Side-chain swaps in an antibody against a Thermoanaerobacter protein

The target was a nucleotide modification associated domain-containing protein from Thermoanaerobacter thermohydrosulfuricus: MNEMQISKQEEFGKTRIVEITDKHLYEEIVKELYDIYKRKNHDYGDSFSIVYKKFGLQSAVIRLWDKLLRLETLLNAEAQVDESIEDTLKDIANYAILTLMELKKSNKSYLQL

The starting binder was an antibody Fv: VH: EVQLVESGGGLVQPGGSLRLSCAASEFTFSRHFMSWVRQAPGKGLEWVSVIYPGDITSYADSVKGRFTISRDNSKNTLYLQMNSLRAEDTGVYYCARHDSMAFAYWGQGTLVTVSS VL: DIQMTQSPSSLSASVGDRVTITCQASQDIGDELNWYQQKPGKAPKLLIFDADKLQTGVPSRFSASGSGTDFTFTISSLQPEDIATYYCHQHFGMVHTFGQGTRLEIK

Antibody residues are marked HC (heavy chain) or LC (light chain), unmarked residues belong to the target, and numbering runs sequentially along each chain. All structures were predicted, and every outcome was computed from the modelled interface rather than measured.

The site was largely helical. HC F33, HC Y52 and HC P53 gathered around I62 and W65, while LC F92 and LC M94 covered a hydrophobic stretch including I50, V51 and F55. Salt bridges joined the antibody to K40, R63, K67 and E72. This design served as the first lead.

1. HC Y52→N/HC D99→N left computed binding about level, and the lead stood. In CDR-H2, asparagine still rested against I62, suggesting that this contact did not require a ring. The CDR-H3 aspartate had only grazed D66 and R70, so it had little contact to lose.

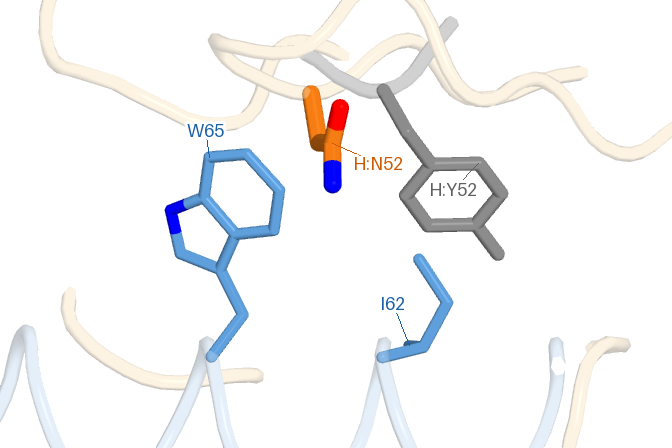
HC Y52→N beside I62 and W65, with the old side chain gray, the new one orange and target residues blue. In every panel, a dashed line is a polar contact in that particular model; only those that persist from model to model count as bonds in the text.

2. HC H32→Y/LC F92→L/LC M94→G weakened the modelled interaction. The tyrosine settled against L69, but in CDR-L3 leucine let go of I50, and glycine gave up methionine's packing on F55, Q58 and I62. Uncovering this mostly hydrophobic surface was a likely cost, although the pose also moved.

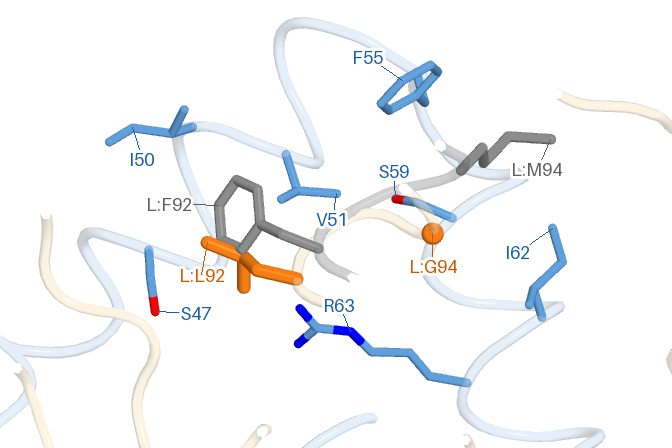
LC F92→L/LC M94→G among S47, I50, V51, F55 and I62.

3. HC F33→S/LC F92→I/LC V95→T tied with the current lead in the prediction and was not kept. Serine lost the CDR-H1 ring's contacts with I62, W65 and D66, isoleucine held S47 and V51 but not I50, and threonine made no lasting contact. New CDR-L1 packing on S47 and K40 may have compensated.

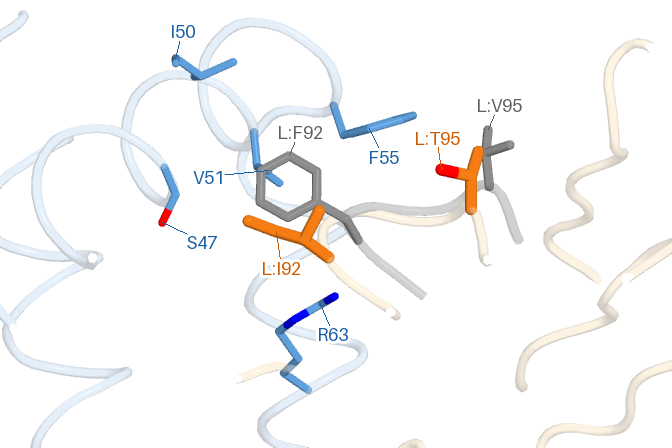
LC F92→I/LC V95→T near S47, I50, V51 and F55.

4. With HC P53→Y/LC D28→N, the modelled interface improved, and both swaps entered the current lead. Proline in CDR-H2 had touched W65, whereas the larger tyrosine spread over Q58, V61 and I62 in a shifted pose. In CDR-L1, asparagine lay against D43 instead of Y44 and S47. Broader hydrophobic cover or a neutral amide beside an acid could each have helped.

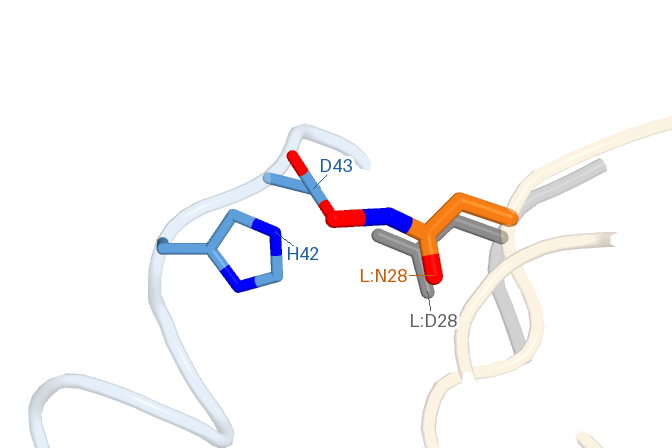
LC D28→N beside H42 and D43, with the old binder laid onto the new pose.

5. HC F33→Y/HC S100→L/LC F49→D sent computed binding sharply down. Tyrosine added a hydrogen bond to the I62 backbone and leucine reached R70, but the framework aspartate lost phenylalanine's packing on that arginine. The antibody also shifted, shedding contacts with W65, L69 and F55, and these losses apparently outweighed the new hydrogen bonds.

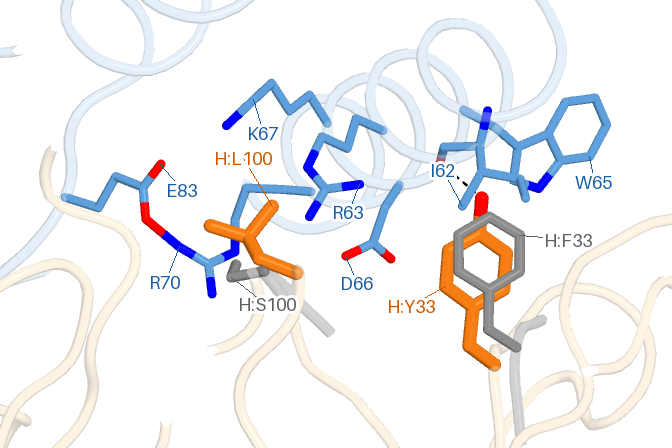
HC F33→Y/HC S100→L facing I62, W65, D66 and R70.

6. The predicted effect of HC S100→L/LC N28→F/LC F49→A was negative. Phenylalanine extended from D43 onto Y44 and S47, while leucine traded a backbone hydrogen bond to D66 for packing on L69 and R70. Alanine made no steady contact with R70. As in round 5, adding leucine and removing the framework ring could not be judged separately.

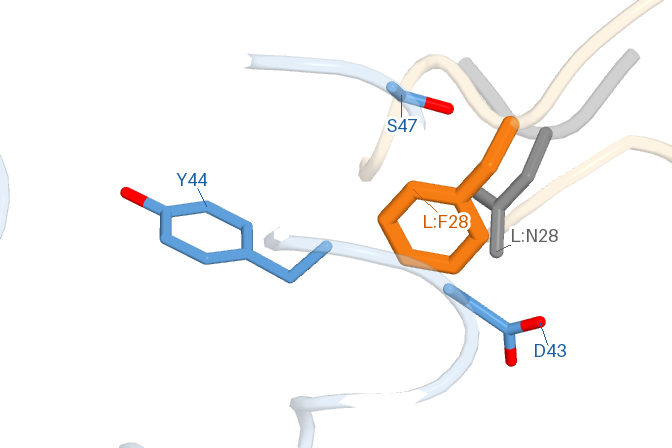
LC N28→F against D43, Y44 and S47, with the old binder laid onto the new pose.

7. HC Y52→S/LC N28→F/LC G93→A came out far behind in the prediction. The original residues had contacted I62, D43 and S47, respectively. The variant could not be placed reliably on the target, so no new contacts could explain the drop.

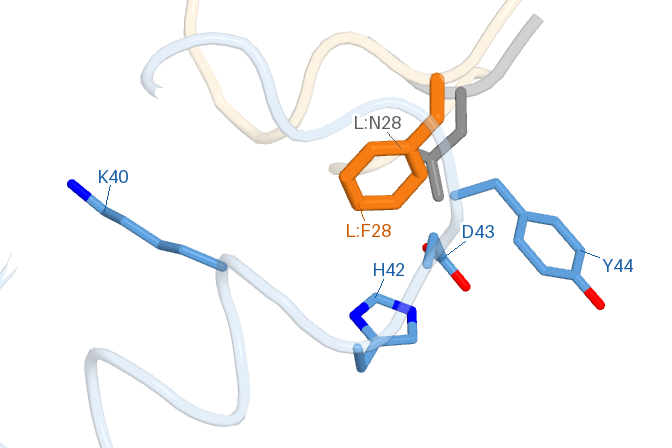
LC N28→F near K40, H42, D43 and Y44, with the variant laid onto the earlier design's pose.

8. LC D52→S/LC H96→Q made little predicted difference and was set aside. Neither position engaged the target before or after. The pose nevertheless moved, giving LC K53 a salt bridge to D91 but also bringing it near the like-charged K67, effects that may have cancelled.

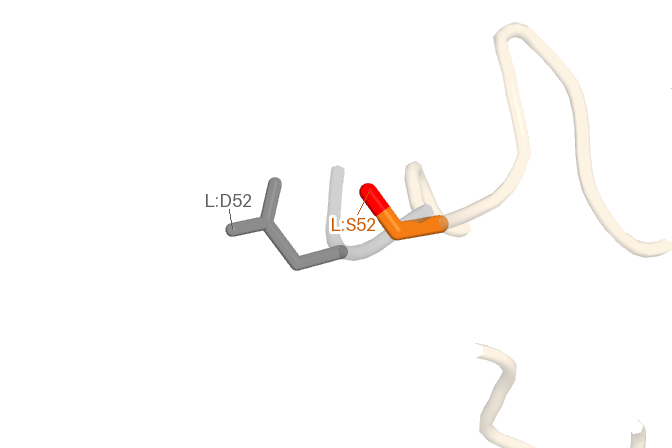
LC D52→S, with no target residue close enough to draw.

9. The modelled interface deteriorated with LC G30→K/LC D52→S. Lysine leaned on Y44, where glycine had made no stable contact, but found no acidic partner; serine stayed off the target. The shifted pose lost HC contacts with W65, L69 and F55 and put LC D31 near D91, plausibly costing more than the lysine supplied.

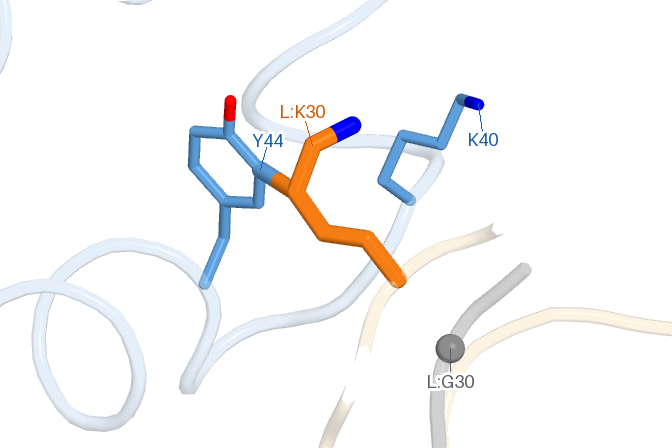
LC G30→K beside K40 and Y44.

10. HC Y53→V/LC K53→I had a roughly neutral predicted effect, leaving the current lead in place. Valine sat on W65 rather than Q58, V61 and I62, and isoleucine dropped lysine's contact with D87. The tyrosine thus seemed replaceable here, perhaps because CDR-L3 gained backbone hydrogen bonds to R63.

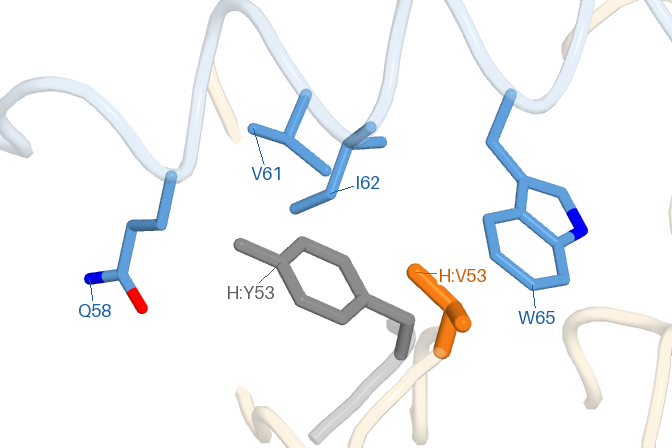
HC Y53→V among Q58, V61, I62 and W65.

11. After LC N28→R/LC D50→Y/LC G93→W, computed binding held about steady, and the swaps were not retained. Arginine added Y44 packing and a hydrogen bond to the H42 backbone. Tyrosine replaced the K67 salt bridge with packing, and tryptophan exchanged a backbone bond to S47 for contact with I50 and V51. The trades appeared to balance.

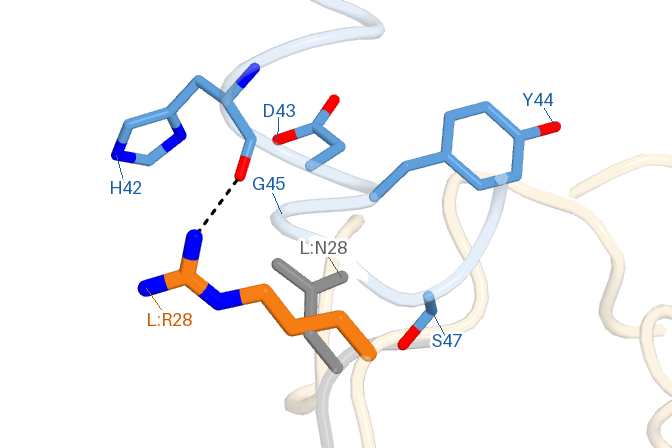
LC N28→R near H42, D43, Y44 and S47, with the old binder laid onto the new pose.

12. HC M101→K/LC M94→W lowered computed binding. Tryptophan kept the contacts with V51, I62 and R63 and added F55 and S59. In CDR-H3, however, methionine had packed against I62 and D66 and made a backbone hydrogen bond to D66, whereas lysine merely brushed R63 and D66. Even beside an acid, nonpolar packing seemed more useful than a positive charge.

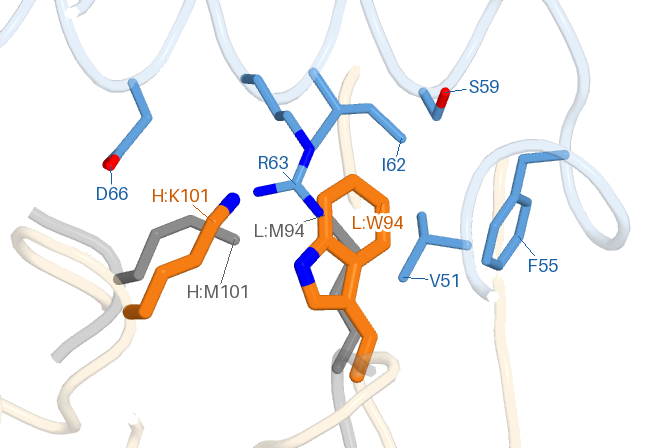
HC M101→K/LC M94→W facing V51, F55, I62, R63 and D66.

13. LC E32→L/LC D50→Y drew about even in the prediction and did not displace the current lead. Salt bridges to R63 and K67 gave way to glancing contacts. Those ion pairs may have contributed little overall, as often happens when charged groups must shed water to meet.

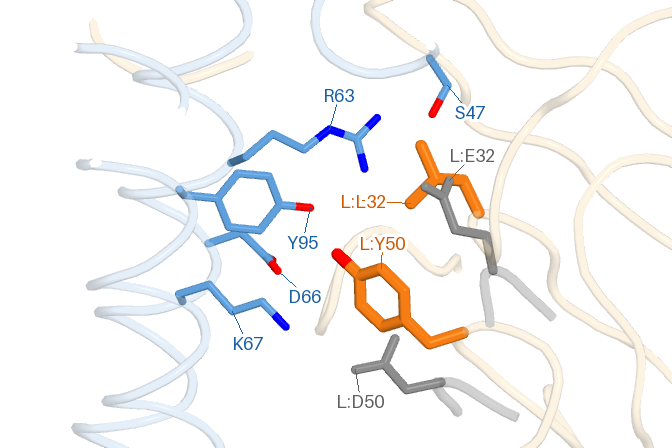
LC E32→L/LC D50→Y near S47, R63, D66 and K67.

14. The modelled interaction grew weaker with HC R31→G/LC F49→M. Glycine preserved the backbone hydrogen bond to W65 but lost the salt bridge to E72, and methionine only skimmed R70, where the flat ring had packed. Either loss could have been responsible, and a new bridge from HC D99 to R70 did not make up the difference.

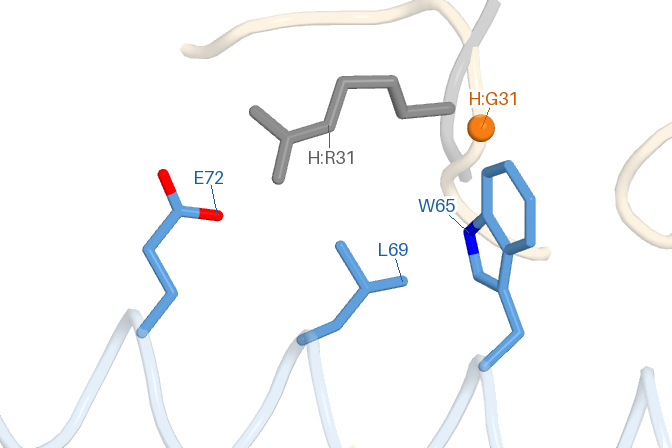
HC R31→G beside W65, L69 and E72.

15. HC S58→I/LC G30→K/LC H91→Y came out ahead in the prediction and became the current lead. None of the old residues had held the target steadily. In a shifted pose, isoleucine met F55 and tyrosine lightly touched D66 and K67. Lysine lay along Y44 and Y95 and, despite nearby K67, formed the D91 salt bridge missing in round 9. That setting plausibly suited both its hydrocarbon stem and its charged tip, though no swap could be credited alone.

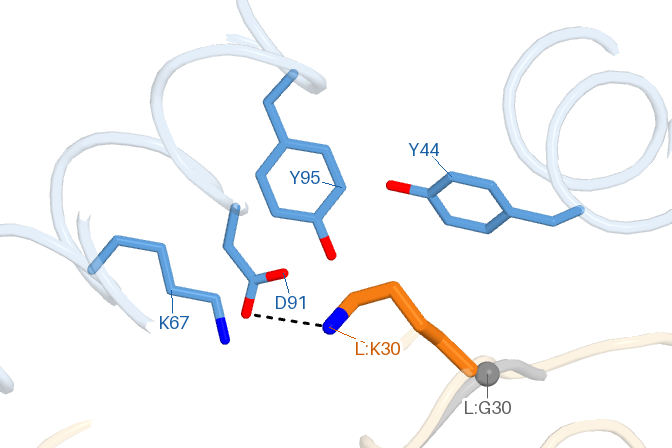
LC G30→K among Y44, K67, D91 and Y95, with the old binder laid onto the new pose.

16. LC N28→D/LC K30→G had a strongly negative predicted effect. Aspartate retained the contacts with D43, Y44 and S47, but glycine lost D91 and Y95 and scarcely reached Y44. This supported a role for lysine in this pose, although placing an acid beside D43 may also have hurt.

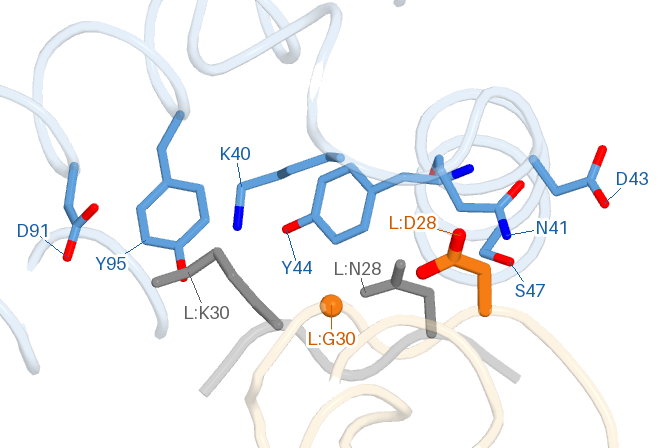
LC N28→D/LC K30→G near D43, Y44, S47, D91 and Y95.

17. Computed binding went down with LC N28→D/LC Y91→H/LC M94→Q. Aspartate brought a like charge close to D43, while histidine, like the tyrosine before it, hardly met the target. Glutamine kept most of methionine's contacts but lost R63. Charge repulsion and a polar amide against V51, F55 and I62 were both plausible penalties.

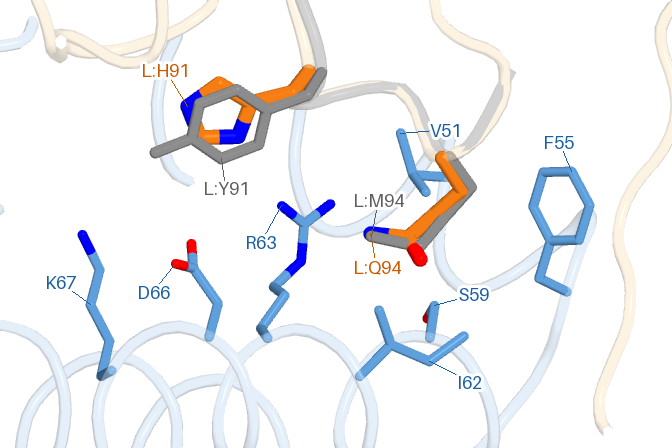
LC Y91→H/LC M94→Q facing V51, F55, I62, R63 and D66.

18. HC I56→H/HC I58→L/LC V95→Y fell behind in the prediction. Leucine and tyrosine both maintained contact with F55, and tyrosine added K54. Histidine, however, only grazed Q58, where isoleucine had packed against Q58 and W65. That loss, along with the separation of LC M94 from V51, may have explained the decline.

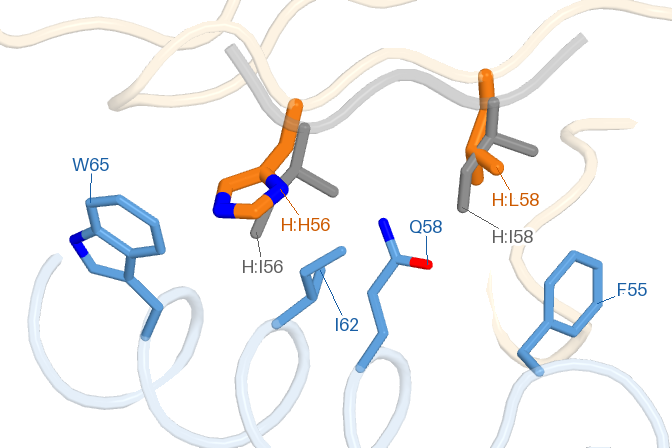
HC I56→H/HC I58→L beside F55, Q58, I62 and W65.

The best design came from round 15 and carried HC P53→Y/HC S58→I/LC D28→N/LC G30→K/LC H91→Y. It finished far ahead of the start in the prediction, with a confidently modelled interface.

Its sequence was: VH: EVQLVESGGGLVQPGGSLRLSCAASEFTFSRHFMSWVRQAPGKGLEWVSVIYYGDITIYADSVKGRFTISRDNSKNTLYLQMNSLRAEDTGVYYCARHDSMAFAYWGQGTLVTVSS VL: DIQMTQSPSSLSASVGDRVTITCQASQNIKDELNWYQQKPGKAPKLLIFDADKLQTGVPSRFSASGSGTDFTFTISSLQPEDIATYYCHQYFGMVHTFGQGTRLEIK

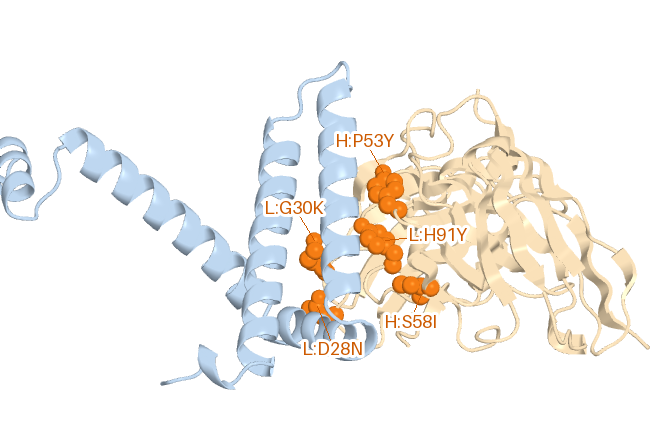
The final complex, with the target pale blue, the binder pale orange and side chains that differ from the start as orange spheres.

Against this target, the predictions favored hydrophobic cover over V51, F55, I62 and W65. Aliphatic or sulfur-containing side chains supplied it at HC I56, HC I58, HC M101 and LC M94, alongside rings at HC F33, HC Y52, HC Y53 and LC F92, each of which tolerated replacement in some combination. They also favored neutral LC N28 beside D43, and the long, basic LC K30 when it could reach D91 across Y44 and Y95. HC R31 paired with E72 and aromatic LC F49 against R70 appeared worth keeping, whereas the acidic partners of R63 and K67 seemed dispensable in the pose tested.

Because swaps always came in groups, the cautions remained inferences. The predictions disfavored combinations that put glycine or glutamine in place of LC M94, lysine in place of HC M101, leucine in place of HC S100 or histidine in place of HC I56, along with those that removed the LC F49 ring or returned an acid to the neighborhood of D43.